Q: The target is a bacterial chorismate mutase: MNSIKHIQNALDELDAEVQTILANWDIPLNEKDNLMLPILQQKKVLTQTLEDLTYLKNNPPKPNQPCGISKYRND

The starting minibinder is: GKKVQVAIEVDAKKNRFLLIIFTKDGDKPTPRRTDMRGSKADALKVIERLAAKSTKPIEISEIEVDDGSTTMIIARFEIPN

A model of the two together, with the target as the first chain:
């Protein structure tokens, strides 16, 4: 599933950005906090998306399944 | 002394944390990563153990993401060579 691979690549890039900030000894800790917070927030969102897509890959909708509320999210 | 930075990413829902240790060694820090089972309290104990021989005051900060389900803890300290 190409979308899973793209999201994993984006997560890897976000991790690399965090590592770059952490590895920079010239940045004070309070400034590291400000720089990393939006990156960590984005990482959390993409991690949730990856989990959701992985669930759909492992639990694909069945063809011709009758439509009903109890069958939408019964897993 | 030897300058050390520890970063810990705590996942409270999974009861796990990722420990990343940076040491200043020449021009390139060499990070080491360890995934561990435990809470934020367990992660703070790891920092306390790593900084036990600190020669200077420990600098520490926390970043909470979401409602605290994920926390990044960063500590800096200096130990004897």
């Amino acid at each position: 599933m190409n979308s899973i691979k793209h999201i994993q690549n984006a997560l890897d890039e976000l991790d690399a950005e965090v590592q770059t900030i952490l590895a920079n000894w010239d940045i004070p800790l309070n400034e590291k906090d400000n720089l990393m917070l939006p990156i960590l927030q984005q990482k959390k969102v993409l991690t949730q998306t990856l989990e959701d897509l992985t669930y759909l890959k492992n639990n694909p909708p069945k063809p011709n399944q009758p439509c009903g509320i109890s069958k939408y999210r019964n897993d | 002394g030897k300058k050390v930075q520890v970063a810990i990413e705590v996942d409270a829902k999974k009861n796990r944390f990722l420990l990343i240790i940076f040491t200043k060694d020449g021009d390139k820090p060499t990070p080491r990563r360890t995934d561990m089972r435990g809470s934020k309290a367990d992660a703070l104990k790891v920092i306390e153990r790593l900084a036990a021989k600190s020669t200077k005051p420990i600098e520490i900060s926390e970043i909470e993401v979401d409602d605290g389900s994920t926390t990044m803890i960063i500590a800096r300290f200096e130990i004897p060579n």

All structures and binding outcomes here come from computation, not measurement.

True or false: Ile60→Leu would cost the binder some of its binding to the target.

A: False; binding is predicted to hold. Either side chain at this position on the binder's fourth strand only grazes the target's Leu29, so its shape probably matters little. The starting sequence remains the working design.

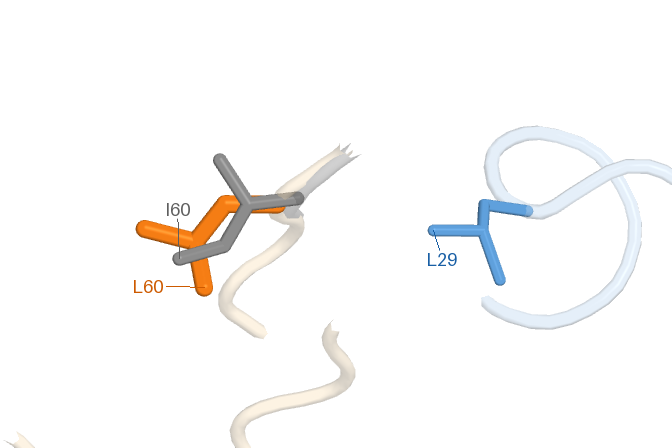
Ile60→Leu beside target Leu29, with the old side chain in gray, the new one in orange and the target in blue. The close-ups each come from a single predicted structure, whose polar contacts are dashed; the text goes by what most predictions agree on, which may be fewer bonds.

Q: Should I expect Glu9→Asp to boost binding?

A: No, expect about the same binding. On the binder's first strand, the shorter aspartate still forms the salt bridge to the target's Lys43. Binder Met72 also picks up contact with target Met36, without evident benefit. Glu9 stays.

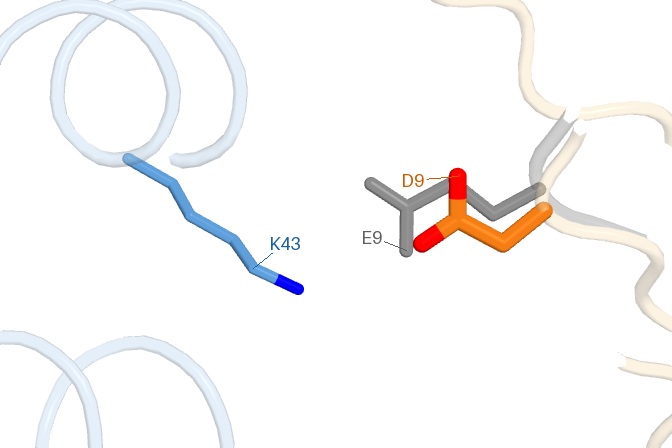
Glu9→Asp with target Lys43.

Q: Is Phe22→Tyr together with Thr23→Val an upgrade over the working design?

A: Yes, it's a predicted upgrade. On the second strand, tyrosine keeps the ring's contacts with target Leu22 and Ala23 and adds a hydrogen bond to target Gln19. Binder position 23 only brushes target Trp25, before and after. The added hydroxyl is a plausible explanation, but the changes come together, so neither can take the credit. Both enter the working design.

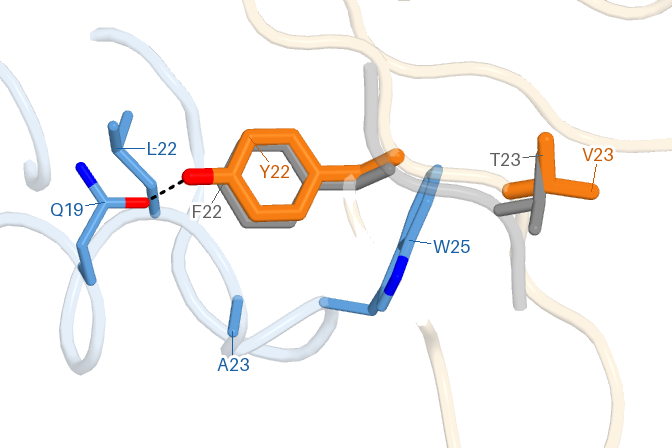
Phe22→Tyr and Thr23→Val with target Gln19, Leu22, Ala23 and Trp25.

Q: How does the Gln5→Glu variant fare compared with the working design?

A: It fares far worse in the predictions. Gln5, on the binder's first strand, lies against target Trp25 and hydrogen-bonds to the backbone of target Leu22. Glutamate keeps the tryptophan contact and gains a salt bridge to target Lys32, but it lacks the amide's hydrogen-bond donor and loses the backbone bond. A charge may be costly beside these nonpolar side chains, even with a partner. Gln5 stays.

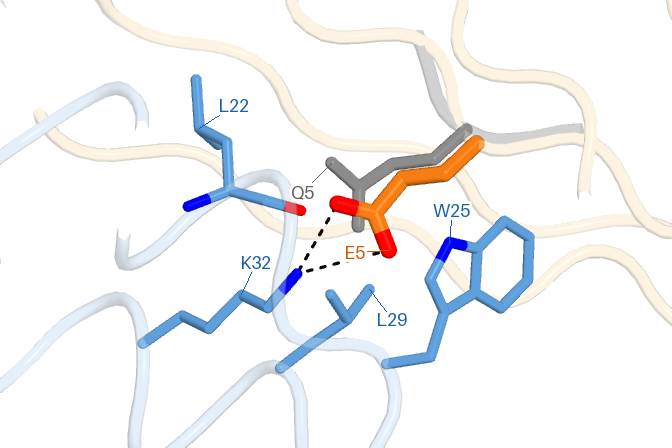
Gln5→Glu with target Leu22, Trp25, Leu29 and Lys32.

Q: Will Gln5→Arg with Thr70→Gln let the binder engage the target more strongly?

A: No, far less strongly, by prediction. Beforehand, binder Gln5 has its backbone bond and tryptophan contact, while Thr70, on the fifth strand, just reaches target Lys44. The variant cannot be placed reliably on the target, so there are no new contacts to interpret. A long, charged arginine may fit poorly, though its effect isn't isolated. Both changes are dropped.

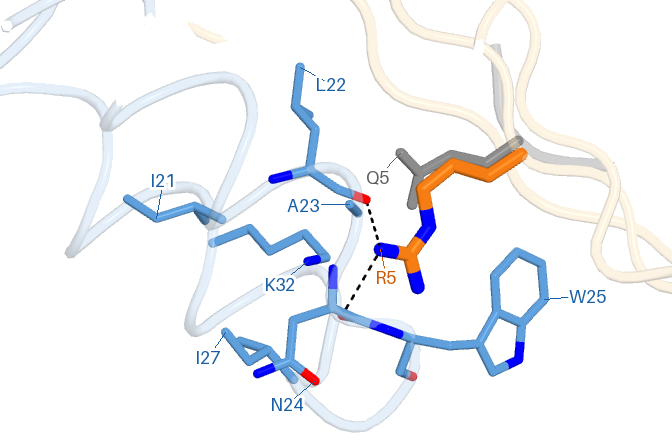
Gln5→Arg with nearby target residues, including Leu22, Trp25 and Lys32.

Q: Would Tyr22→His with Glu62→Ala be a gain or a loss for binding?

A: Neither one, as modelled. Histidine still rests against target Leu22 and Ala23 but gives up the hydrogen bond to target Gln19, which suggests that bond is dispensable. Binder position 62, on the fourth strand, hardly meets target Asp33 in either form. The working design is unchanged.

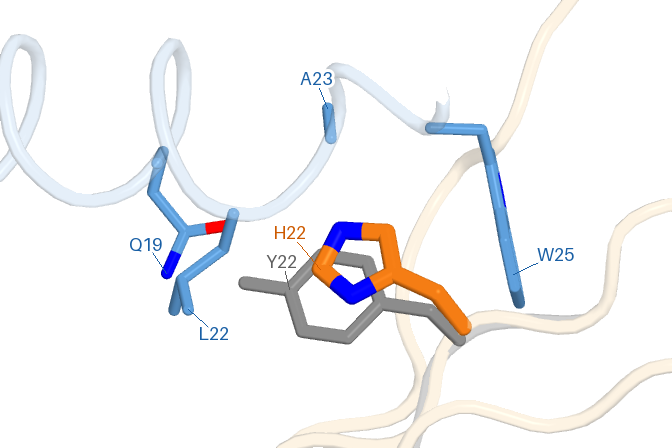
Tyr22→His with target Gln19, Leu22, Ala23 and Trp25.

Q: True or false: Lys24→Arg would cost the binder some binding.

A: False; predicted binding is retained. This loop residue keeps its contact with target Trp25, and arginine adds a salt bridge to target Asp26. Water competes for charged groups, which may be why the extra pairing brings no clear gain. Lys24 stays.

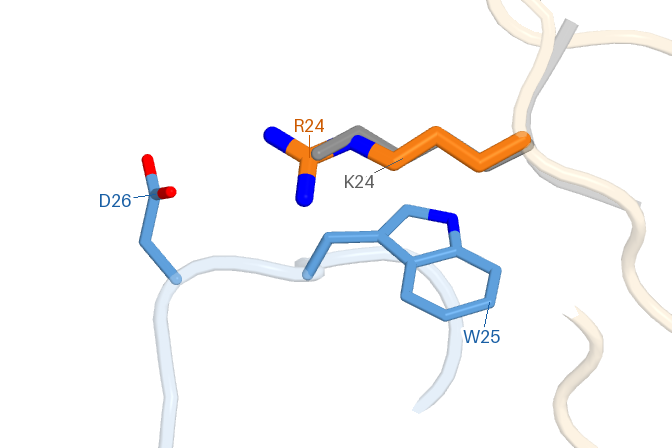
Lys24→Arg with target Trp25 and Asp26.

Q: Should I expect Gln5→Leu with Glu59→Ala to boost binding?

A: No, expect little change. Leucine loses the backbone bond to target Leu22 but lies against target Trp25 and Lys32. On the fourth strand, alanine keeps only a trace of glutamate's contact with target Leu29. Binder Arg76 also leaves target Leu29 and is no longer close to target Lys32. These effects may offset one another, but position 5 seems to accept a neutral replacement more readily than a charged one. Neither change is kept.

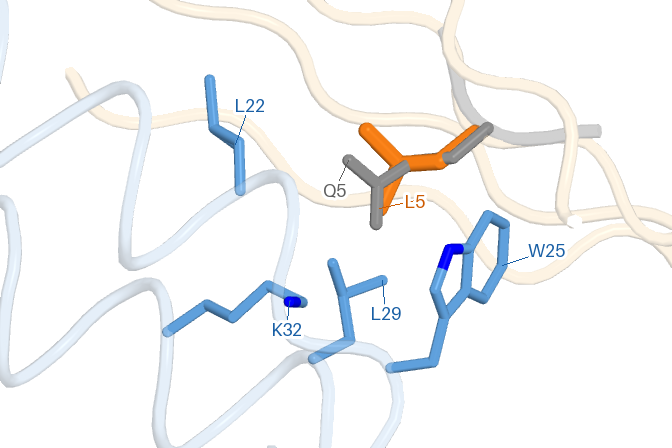
Gln5→Leu with target Leu22, Trp25, Leu29 and Lys32.

Q: Is Ile20→Met an upgrade for binding?

A: Yes, it's computed to be an upgrade. Isoleucine on the binder's second strand only skims target Gln19, whereas methionine settles against target Leu22. Its longer, flexible side chain probably reaches nonpolar surface that the branched one cannot. Met20 joins the working design.

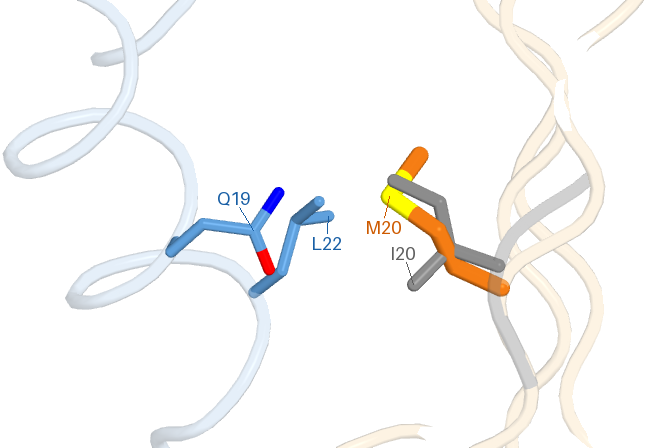
Ile20→Met with target Gln19 and Leu22.

Q: With Met20 in the binder, how does Gln5→Glu fare?

A: It is predicted to fare worse. Glutamate again stays against target Trp25 and trades the backbone bond to target Leu22 for a salt bridge to target Lys32. Binder Glu59 also loses contact with target Leu29. The repeat supports the idea that a negative charge is poorly suited here, and the change is dropped.

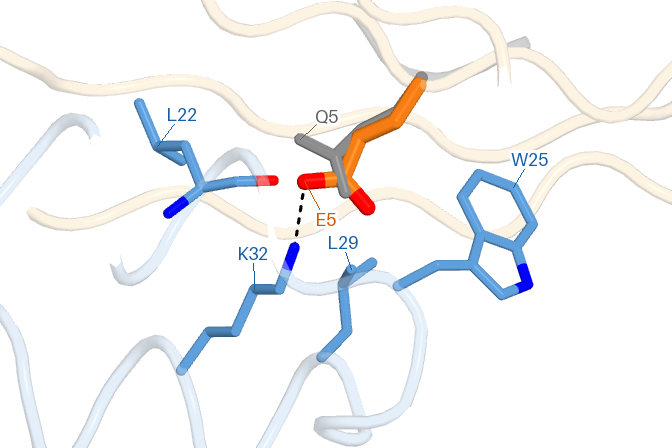
Gln5→Glu among target Leu22, Trp25, Leu29 and Lys32.

Q: Will Met20→Thr with Tyr22→Phe let the binder engage the target more strongly?

A: No, about as strongly in the model. Threonine gives up target Leu22 and only grazes target Gln19. Phenylalanine keeps the ring's contacts with target Leu22 and Ala23, but the hydrogen bonds to target Gln19 from binder positions 22 and 33 disappear. The contacts don't explain why losing these residues costs so little after the earlier gains. Met20 and Tyr22 remain.

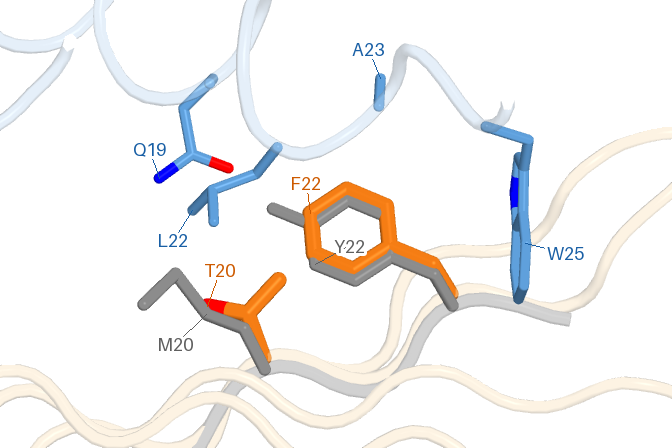
Met20→Thr and Tyr22→Phe with target Gln19, Leu22, Ala23 and Trp25.

Q: Would Glu9→Tyr with Lys24→Trp be a gain or a loss?

A: Neither is predicted. Tyrosine exchanges the salt bridge to target Lys43 for contact with target Leu40. Tryptophan keeps the loop against target Trp25 and also meets target Ala23, hydrogen-bonding to its backbone. Among other shifts, binder Asp66 gains a salt bridge to target Lys44, while binder Met20 loses target Leu22. Gains and losses may cancel, and neither change is adopted.

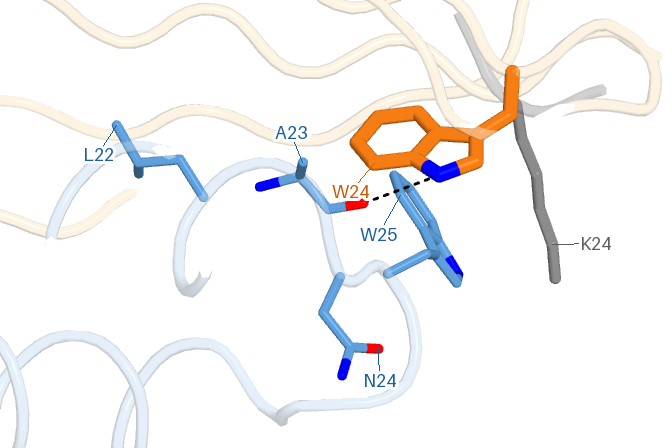
Lys24→Trp with target Leu22, Ala23, Asn24 and Trp25.

Q: True or false: Gln5→Glu with Arg33→Val would cost the binder some binding.

A: True, a loss is predicted. Glutamate makes the same trade of backbone bond for salt bridge, and binder Glu59 again parts from target Leu29. On the third strand, arginine touches and hydrogen-bonds to target Gln19, while valine finds no lasting contact. Gln5→Glu is unfavorable alone, so the valine's share is unclear. Both are dropped.

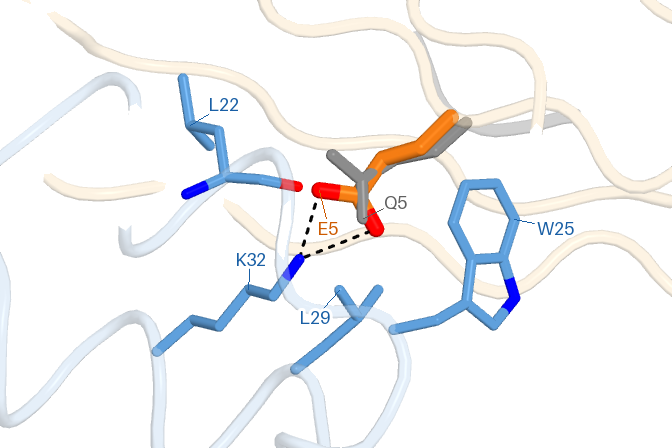
Gln5→Glu beside target Leu22, Trp25, Leu29 and Lys32.

Q: Should I expect Ile63→Asn to boost binding?

A: No, expect a decline. Isoleucine on the fourth strand nestles against the target's helical Asp33, Met36, Leu37 and Leu40. Asparagine hydrogen-bonds to the backbone of that aspartate but loses target Met36 and Leu40, and binder Arg33 loses its bond to target Gln19. A polar amide is probably a poor cover for this largely hydrophobic patch. Ile63 stays.

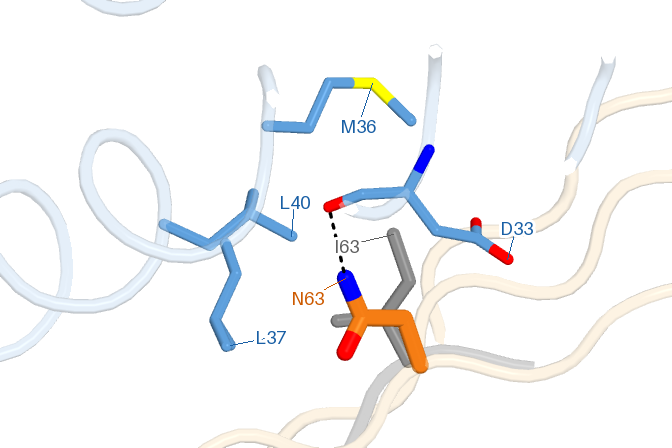
Ile63→Asn with target Asp33, Met36, Leu37 and Leu40.

Q: Is Ser61→Ile with Val65→Ile an upgrade over the working design?

A: No, it's predicted to be a sideways move. Both sit on the binder's fourth strand. Position 61 swaps a hydrogen bond to target Asp33 for packing against that residue and target Leu29. Position 65 meets target Leu40, Gln41 and Lys44 either way, and binder Met72 gains target Met36. The extra bulk appears tolerated, but neither change is kept.

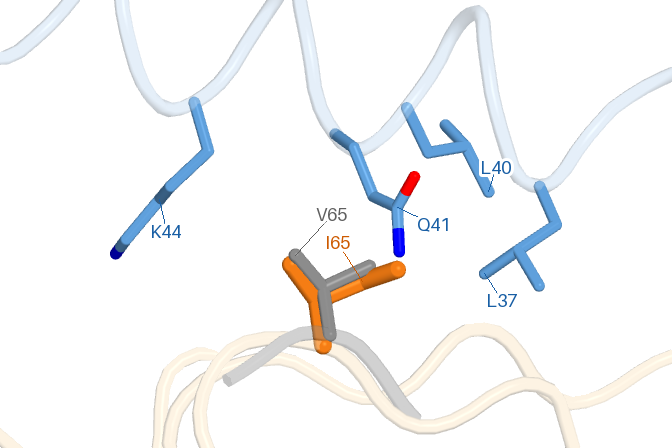
Val65→Ile with target Leu37, Leu40, Gln41 and Lys44.

Q: Will Arg76→Leu let the binder engage the target more strongly?

A: Yes, more strongly, as modelled. Arginine on the fifth strand touches target Trp25 and Leu29 and hydrogen-bonds to the backbone of target Ile27, but it puts a positive charge near target Lys32. Leucine keeps only the Leu29 contact. Meanwhile, binder Gln5 gains a hydrogen bond to target Lys32, and binder Ser61 meets target Leu29. Relief of charge repulsion, along with these new contacts, plausibly outweighs what is lost. Leu76 is carried forward.

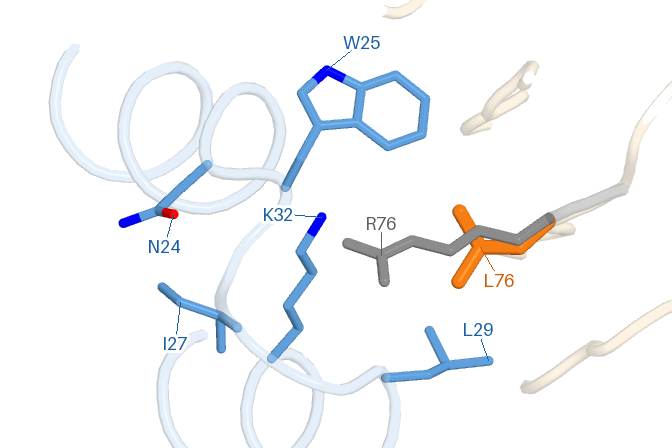
Arg76→Leu with target Asn24, Trp25, Ile27, Leu29 and Lys32.

Q: Will Pro29→Glu in the binder strengthen its hold on the target?

A: No, the predicted hold is about the same. Neither side chain at this loop position makes a persistent contact with the target, which likely explains the indifference. The proline stays.

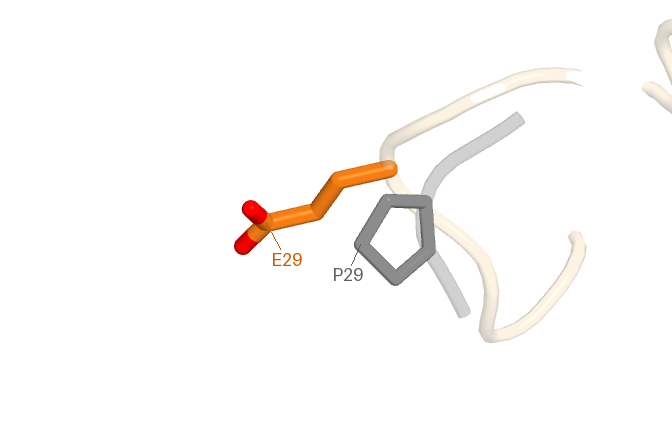
Pro29→Glu, with no target residue close enough to be drawn.

Q: Which design comes out best overall?

A: The one carrying Ile20→Met, Phe22→Tyr, Thr23→Val and Arg76→Leu. It is predicted to bind far better than the start, with a confidently modelled interface. Its sequence is: GKKVQVAIEVDAKKNRFLLMIYVKDGDKPTPRRTDMRGSKADALKVIERLAAKSTKPIEISEIEVDDGSTTMIIALFEIPN

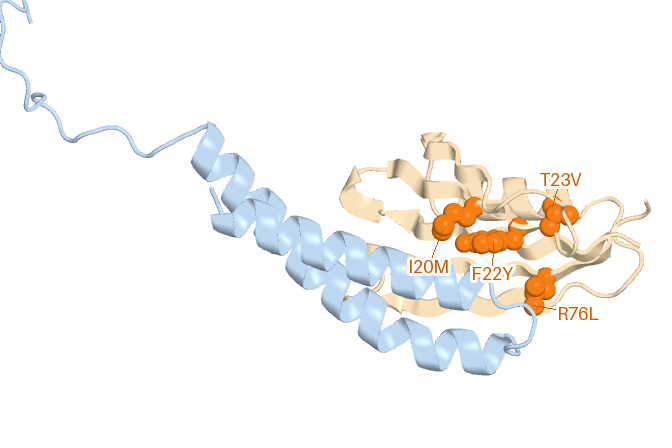
The final complex, with the target in pale blue, the binder in pale orange and side chains that differ from the start as orange spheres.

Q: What does this target want from a binder?

A: The predictions favor strands that lay nonpolar side chains across the target's helices. Binder Ile63, Val65, Met72 and Ile74 cover the patch around target Met36, Leu37 and Leu40. Binder Ala7, Met20 and an aromatic ring at position 22 gather around target Leu22. Tyrosine there helps in combination with binder Val23, though its bond to target Gln19 is absent from the final model.

Near target Lys32, the predictions favor neutral binder residues: glutamine at position 5 for hydrogen bonding and leucine at 76 against target Leu29. Binder Lys3 and Lys24 rest on target Trp25, while binder Glu9 and Lys14 pair with target Lys43 and Glu51, respectively.

They disfavor a charge at binder position 5, arginine at 76 and a polar amide at 63. An added salt bridge or hydrogen bond does not by itself promise better predicted binding, so weigh it against the contacts it replaces.